# Interface mutations in a minibinder against UPF0235 protein KsCSTR_07400

The target is UPF0235 protein KsCSTR_07400 from Planctomycetota.

Target sequence: MLDIIATNTGIIVFVKVQAGSGKDRIVGNLGGRLKLAVSAAPEKGKANKAVVELLAETFHINSSSIHIISGKTSRDKKIMIEGVTPESINTLLNFNL

Starting binder sequence: DDMTEEEKVEKAKHILRIMTSSLEIAFASDRPKSAKRNLIKLFKDMFFDYLKDSGAKKKERKKLKADFEAVERKFLGLLQ

Computed backbone of the complex, before any changes:
Amino acid sequence: MLDIIATNTGIIVFVKVQAGSGKDRIVGNLGGRLKLAVSAAPEKGKANKAVVELLAETFHINSSSIHIISGKTSRDKKIMIEGVTPESINTLLNFNL
Amino acid sequence: DDMTEEEKVEKAKHILRIMTSSLEIAFASDRPKSAKRNLIKLFKDMFFDYLKDSGAKKKERKKLKADFEAVERKFLGLLQ
Repeated sequence: MLDIIATNTGIIVFVKVQAGSGKDRIVGNLGGRLKLAVSAAPEKGKANKAVVELLAETFHINSSSIHIISGKTSRDKKIMIEGVTPESINTLLNFNL
Repeated sequence: DDMTEEEKVEKAKHILRIMTSSLEIAFASDRPKSAKRNLIKLFKDMFFDYLKDSGAKKKERKKLKADFEAVERKFLGLLQ
């Protein structure tokens, strides 16, 4: 089960990013963190843009609803996602894993 | 990078509003006082880290930090 902080408009999720991978994909639940792989290089926001786009596509939401609030230069990020519930995100992840 | 100074500040205010609403929900719950205090600390660390990397000018970041600190005082006061 993912570690999630519920907010009034959505959630905050704890994410671990593997940059420079072969494909952009959701890897799975790693000890309560959502592990993502992105093909983009880790430099200057390229990986961050890829992370936001991957999440927007996976959860069928606008990228403007996704905010990296901590860890912009780190593999360990805290990401705020508006327009989803803890229940809906766990259902989506179970369906896609 | 593509945002104006005004847009950077408004995005930070939006994030702060979401954090404030989340604290209101948490404080209306049966959670222990320690969990409520830990949530305030977690949000403070996240918001200050966000501001550091936001690209907003330091004058605006200082104002936004003060805005969070006012929220912090409100909720810590409820734990007394």

All structures and binding effects described here are model predictions, not experimental measurements.

## The two contact helices

Round 1 applies p.Lys11Ala + p.Asp49Ser to the starting binder, which serves as the reference until a variant outranks it. Binder Lys11, in helix 1, grazes target His67, while binder Asp49, in helix 2, rests against target Ser70 and hydrogen-bonds to it. The variant is predicted to bind far worse, and the model cannot place it reliably. Serine may be too short to keep the hydrogen bond, although the two mutations are not tested separately.

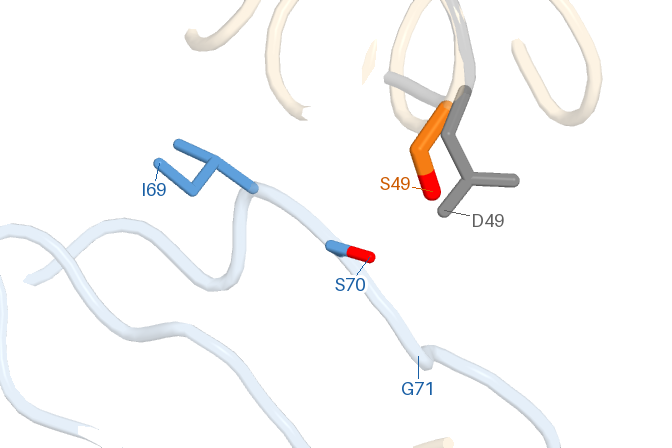
The p.Asp49Ser mutation laid onto the reference pose, with the old side chain in gray, the new one in orange and target Ile69, Ser70 and Gly71 in blue. In every panel, a dashed line is a polar contact in that particular model; the text counts only contacts that most of the models share.

Round 2 introduces p.Ser22Ala in helix 1, where the serine lies against target loop residue Thr7. The mutation is predicted to be helpful, and this variant becomes the reference. Alanine keeps the contact, and binder Ser21 gains a hydrogen bond to the backbone of target Asn8. Binder Ile25 shifts from target Asn8 to Thr7, and binder Leu42 now meets target Lys78. Alanine favors helices and has no hydroxyl to desolvate, which may help seat this segment against the loop.

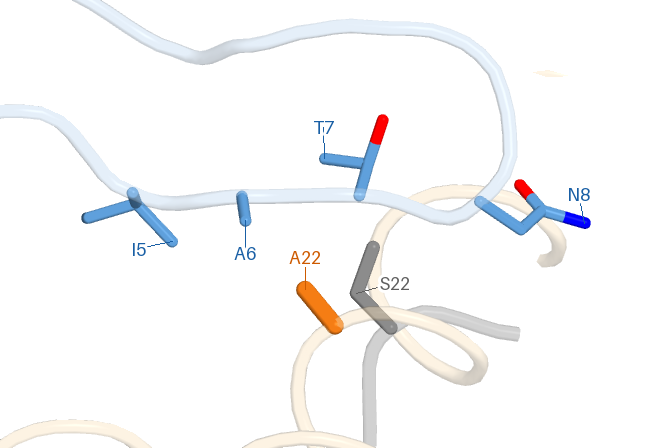
The p.Ser22Ala mutation beside target Ile5, Ala6, Thr7 and Asn8.

Round 3 alters helix 2 with p.Met46Ile + p.Tyr50Ile. Both original residues contact target Ile69, and the methionine also reaches target Lys78. By the model, this variant is much less likely to bind, and it has no dependable binding mode. Both positions remain hydrophobic, so shape may be the problem: beta-branched isoleucine offers neither methionine's flexible reach nor tyrosine's broad ring.

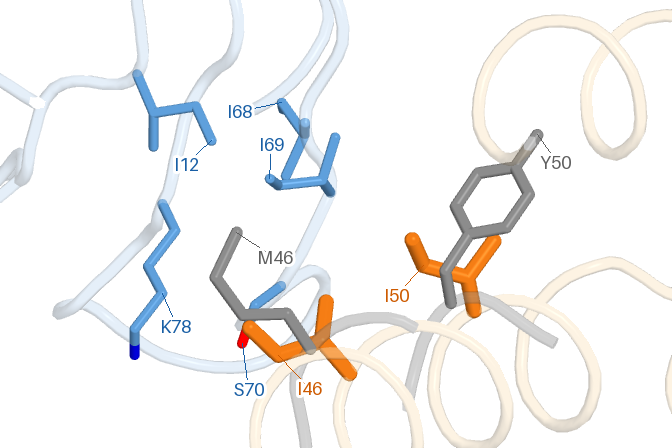
The p.Met46Ile + p.Tyr50Ile pair with target residues including Ile12, Ile69 and Lys78.

In round 4, p.Leu42Phe + p.Asp53Glu replaces a helix 2 leucine lying against target Phe14 and Lys78, and an aspartate that brushes target Lys72. Predicted binding is far worse, with no trustworthy arrangement of the complex. The aromatic ring may crowd the target strands, but the longer acidic side chain could also contribute.

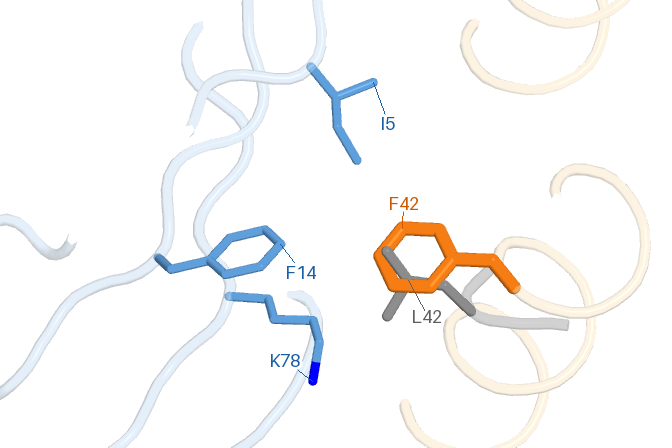
The p.Leu42Phe mutation with target Ile5, Phe14 and Lys78.

## Helix 1 and the target loop around Thr7

Round 5 tests p.Lys11Arg + p.Ala22Arg. The binder's lysine makes only glancing contact with target His67, whereas its alanine sits against target Thr7. The pair is predicted to be very harmful, and the new contacts cannot be assigned. Since the first mutation preserves charge, the likelier cause is a long arginine at position 22, where a methyl group already reaches the loop.

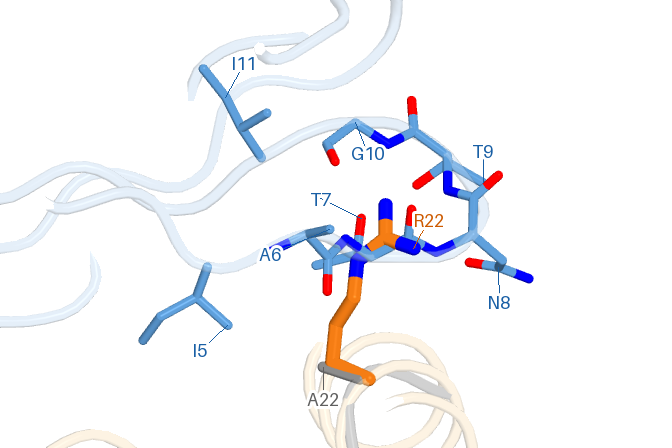
The p.Ala22Arg mutation overlaid on the reference pose, alongside target residues Ile5 through Ile11.

Round 6 spans both helices with p.Met19Arg + p.Phe43Ile. Binder Met19 lightly touches target Ile69 and Met80, and binder Phe43 leans on target Ile5 and Ile12. This variant is predicted to bind much worse, and its placement is uncertain. A charge beside nonpolar target residues may be costly, as may the exchange of a ring for a beta-branched side chain.

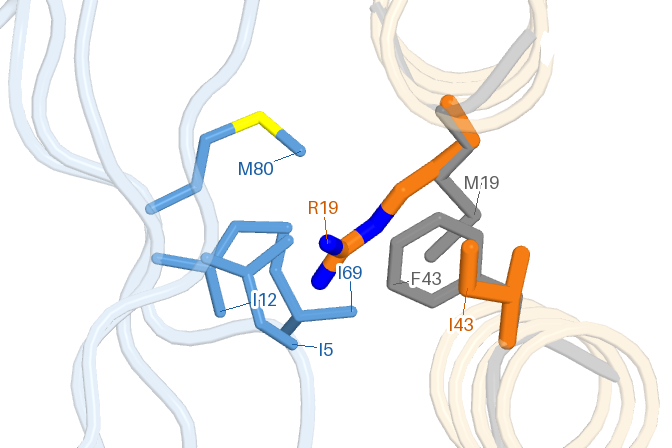
The p.Met19Arg + p.Phe43Ile pair on the reference pose, with target Ile5, Ile12, Ile69 and Met80.

Round 7 makes the single mutation p.Ile25Val at a helix 1 residue that contacts target Thr7. The model rates binding as far less likely. Valine only skims target Asn8, and binder Ser21 loses its hydrogen bond to that residue's backbone, although binder Asp53 gains contact with target Lys72. The side chain is just one carbon smaller, which suggests that reach at position 25 helps hold the loop against the helix.

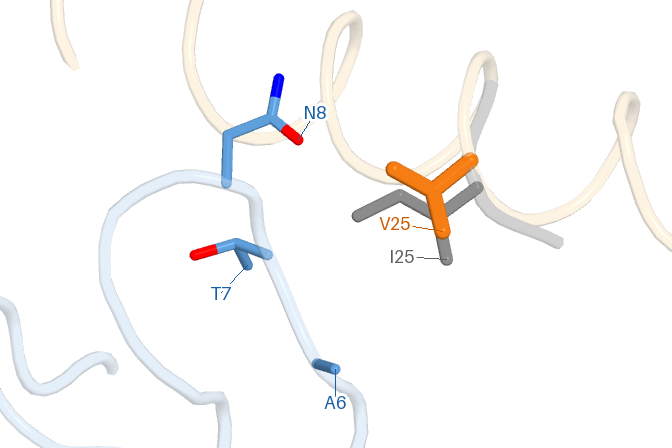
The p.Ile25Val mutation next to target Ala6, Thr7 and Asn8.

In round 8, p.Ile15Trp + p.Ile18Thr replaces two helix 1 isoleucines. The first contacts target Ile69, and the second spans target Thr7, Met80 and Glu82. Together the mutations are predicted to be very harmful, leaving no credible docked structure. Tryptophan may be too bulky, while threonine would remove nonpolar surface from a position that links the target's loop and strand.

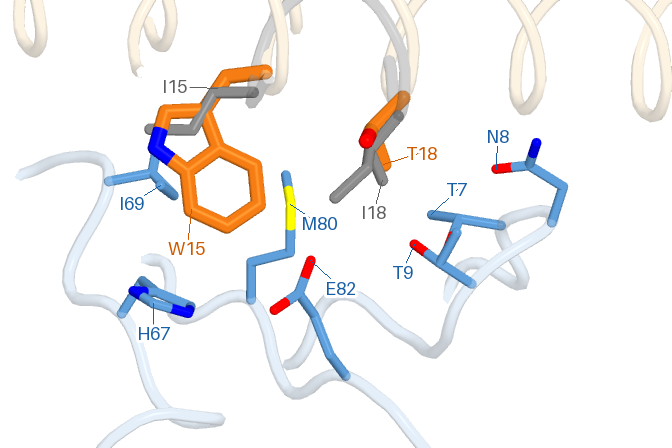
The p.Ile15Trp + p.Ile18Thr pair with target residues including Thr7, Ile69, Met80 and Glu82.

Round 9 examines p.Ala22Leu + p.Asp53Arg, at binder residues that respectively rest on target Thr7 and graze target Lys72. Binding is predicted to be much worse, and the interface is unresolved. Leucine could push the loop away, and arginine could repel the target lysine.

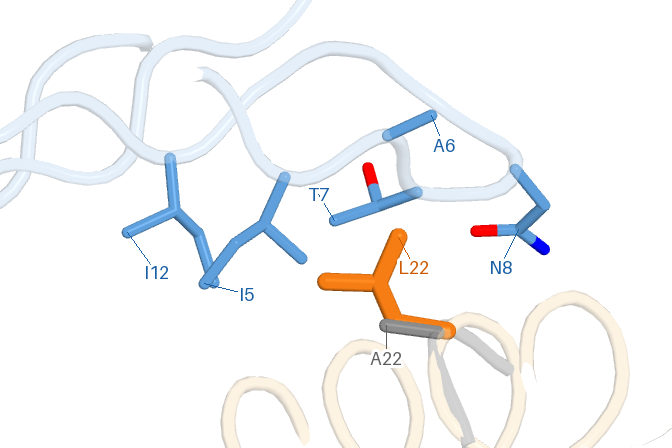
The p.Ala22Leu mutation superposed on the reference pose, near target Ile5 through Asn8 and Ile12.

## The binder surface and the loop-facing positions

Round 10 introduces p.Lys13Glu + p.Glu60Asn, in helices 1 and 3. Neither original residue has a persistent contact with the target. The variant is predicted to bind far better and becomes the reference, with p.Ser22Ala retained. The new residues make no lasting target contact either, but binder His14 now packs against target Glu82, and binder Ile15 against target Met80. Direct contacts at the mutated sites do not explain the gain. An indirect effect on charge distribution or the binder's fold is possible, and neither mutation can be credited alone.

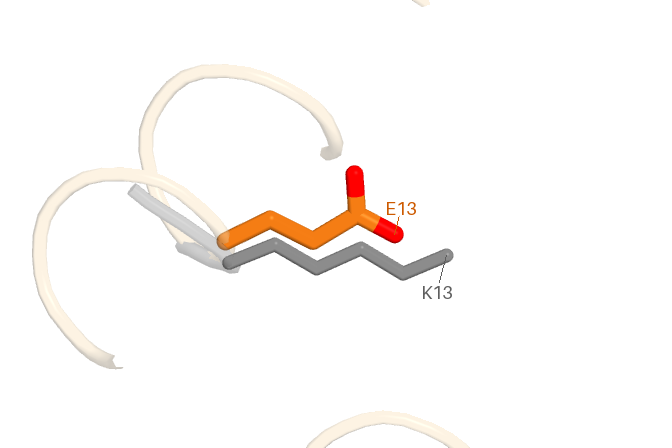
The p.Lys13Glu mutation, with no target residue near enough to be drawn.

Round 11 tests p.Ile25Leu + p.Asp53Ser. Binder Ile25 lies against target Thr7, and binder Asp53 has marginal contact with target Lys72. By the model, the variant is far less likely to bind, and no reliable complex emerges. Leucine's different branching may fit the loop less well, and serine gives up a possible attraction to the lysine.

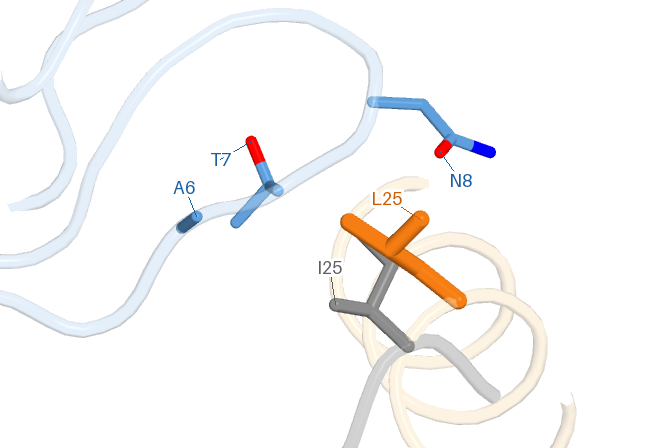
The p.Ile25Leu mutation beside target Ala6, Thr7 and Asn8.

In round 12, p.Ala22Gln + p.Asp49Leu replaces the alanine against target Thr7 and the aspartate hydrogen-bonded to target Ser70. The combination is predicted to be very harmful. Its geometry is uncertain, but a leucine side chain cannot form that hydrogen bond, and glutamine may need more room than the loop allows.

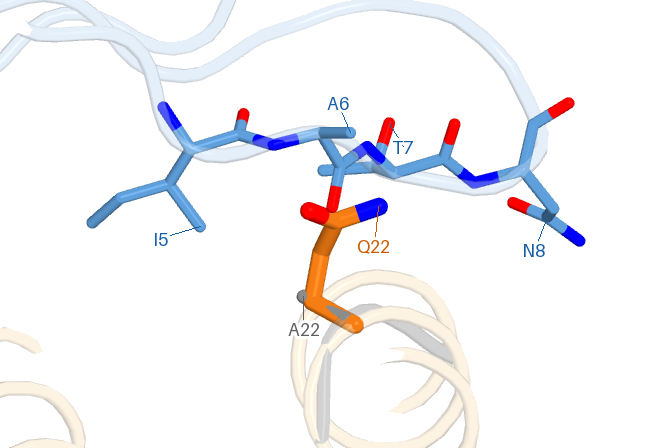
The p.Ala22Gln mutation laid onto the reference pose, with target Ile5 through Asn8.

Round 13 applies p.Ala22Leu + p.Tyr50Asn, where the original residues contact target Thr7 and Ile69, respectively. The model predicts far worse binding and finds no convincing orientation. Crowding at binder position 22 is again plausible, and a small polar asparagine would cover the target isoleucine poorly. Every larger residue tried in place of this alanine comes with a second mutation, so the size limit remains an inference.

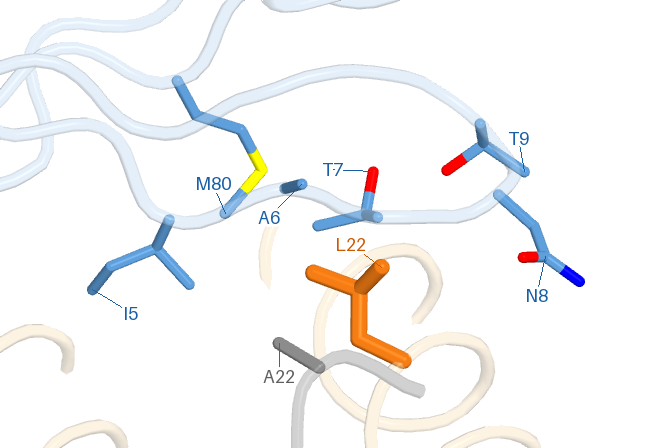
The p.Ala22Leu mutation with target Ile5 through Thr9 and Met80.

## Contacts around the target strands

Round 14 changes helix 2 through p.Phe43Tyr + p.Asp49Glu. The phenylalanine sits on target Ile5 and Ile12, and the aspartate hydrogen-bonds to target Ser70. Although chemically conservative, the pair is predicted to make binding much less likely, and the binder cannot be positioned with confidence. Tyrosine may bring a hydroxyl into a nonpolar patch, while glutamate may overshoot the serine.

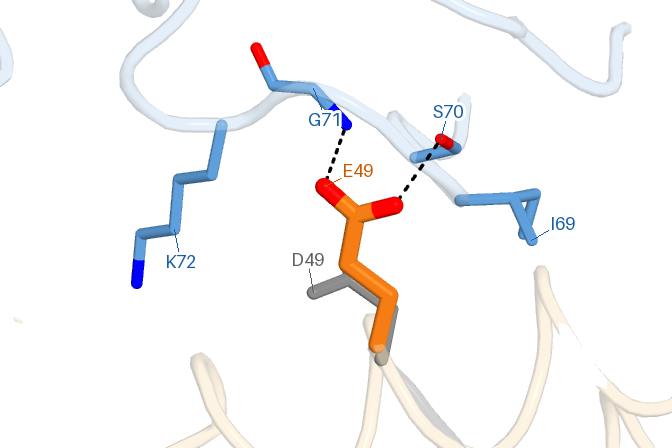
The p.Asp49Glu mutation near target Ile69, Ser70, Gly71 and Lys72.

Round 15 examines p.Ile25Leu + p.Leu42Glu. Binder Ile25 contacts target Thr7, and binder Leu42 contacts target Phe14 and Lys78. This variant is predicted to bind worse. The new leucine only brushes target Ala6, Thr7 and Asn8, and binder Ser21 loses its hydrogen bond to the loop backbone. The glutamate grazes target Ile5 and forms no salt bridge with target Lys78, so looser packing at both sites probably explains the decline. The penalty is smaller than in round 11, which shares p.Ile25Leu, indicating that the accompanying mutation matters.

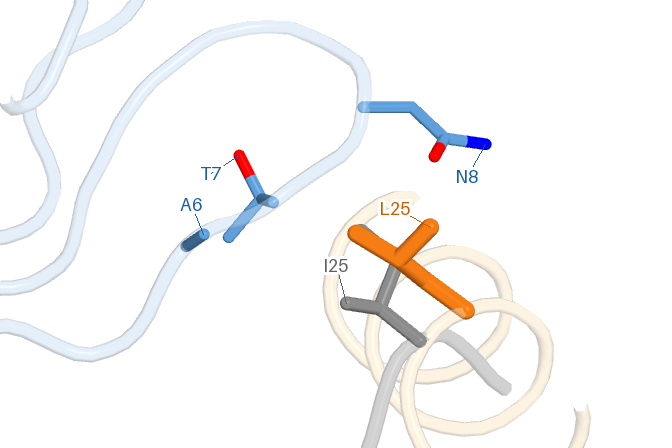
The p.Ile25Leu mutation with target loop residues Ala6, Thr7 and Asn8.

Round 16 introduces p.His14Arg + p.Phe43Leu. Binder His14, in helix 1, touches and hydrogen-bonds to target Glu82, while binder Phe43 covers target Ile5 and Ile12. Predicted binding is better, and both mutations pass into the new reference. Arginine forms a salt bridge with target Glu82. Leucine makes only light contact with the two target isoleucines, but binder Leu39 now meets target Ile5, and binder Met46 meets target Ile12.

Binder Ile25 also gains target Ala6, whereas binder Ile18, Ala22 and Met46 lose their packing against target Glu82, Thr7 and Ile69, respectively. The charge pair may drive the improvement while neighbors make up for the missing ring, although neither mutation is isolated.

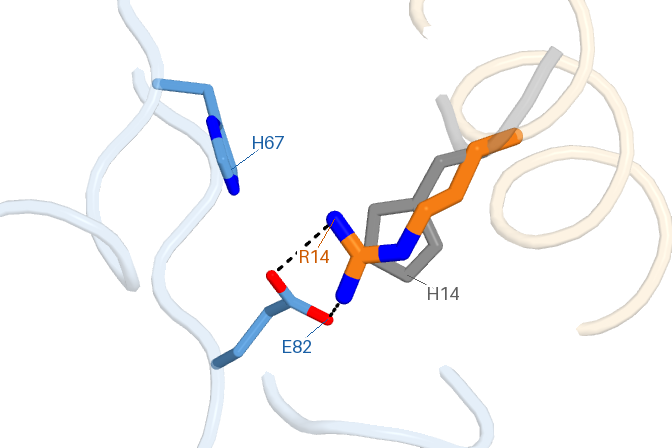
The p.His14Arg mutation with target His67 and Glu82.

In round 17, p.Lys11Arg + p.Leu43Lys replaces two lightly engaged binder residues, the lysine near target His67 and the leucine near target Ile5 and Ile12. The model finds this variant much less likely to bind and gives it no settled position. A charge facing two isoleucines is a plausible cause, though p.Lys11Arg also appears in round 5 and cannot be assumed harmless.

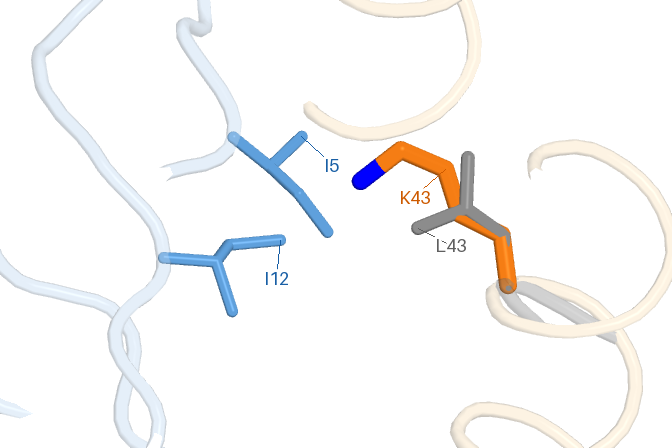
The p.Leu43Lys mutation overlaid on the reference pose, beside target Ile5 and Ile12.

Round 18 tests p.Ile18Lys alone, at a helix 1 residue resting on target Thr7 and Met80. The mutation is predicted to be very harmful, and no reliable contacts can be read. Losing hydrophobic packing and burying a charge probably outweigh any attraction to nearby target Glu82. A need for nonpolar surface here also fits the threonine variant of round 8.

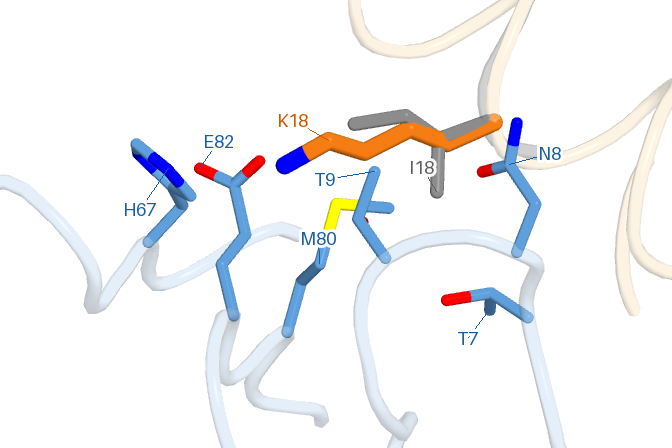
The p.Ile18Lys mutation on the reference pose, with target residues including Thr7, Met80 and Glu82.

## The whole interface

The highest-ranked design is the round 16 variant, which carries p.Lys13Glu + p.His14Arg + p.Ser22Ala + p.Phe43Leu + p.Glu60Asn. It is predicted to bind far better than the starting binder, and its interface is modelled with confidence.

Final binder sequence: DDMTEEEKVEKAERILRIMTSALEIAFASDRPKSAKRNLIKLLKDMFFDYLKDSGAKKKNRKKLKADFEAVERKFLGLLQ

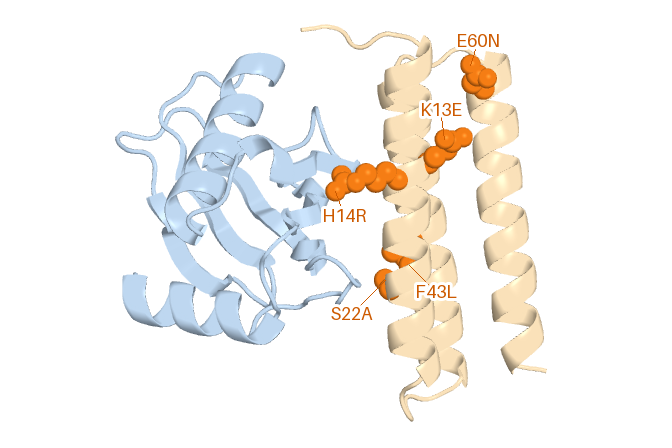
The final complex, with the target in pale blue, the binder in pale orange and the side chains that differ from the start as orange spheres.

The predictions favor a hydrophobic face spread over two helices. On helix 1, binder Ile15 covers target Ile69, binder Ile18 bridges target Thr7 and Met80, and binder Ile25 meets target Ala6 and Thr7. On helix 2, binder Leu39, Leu42 and Tyr50 contact target Ile5, Phe14 and Ile69, respectively, while binder Met46 reaches target Ile12, Phe14 and Lys78.

Polar contacts complete this face. Binder Arg14 pairs with target Glu82, binder Ser21 hydrogen-bonds to target Asn8, and binder Asp49 bonds to target Ser70 and the Gly71 backbone. In the binder, the model also prefers alanine to serine at position 22, accepts phenylalanine or leucine at 43, and favors Glu13 with Asn60 outside the interface.

The clearest mutations to avoid, each predicted to be very harmful alone, are lysine at binder position 18 and valine at 25. Paired mutations argue more tentatively against bulk at 22, charge at 19, 42 or 43, and replacement of binder Met46, Asp49, Tyr50 or Asp53.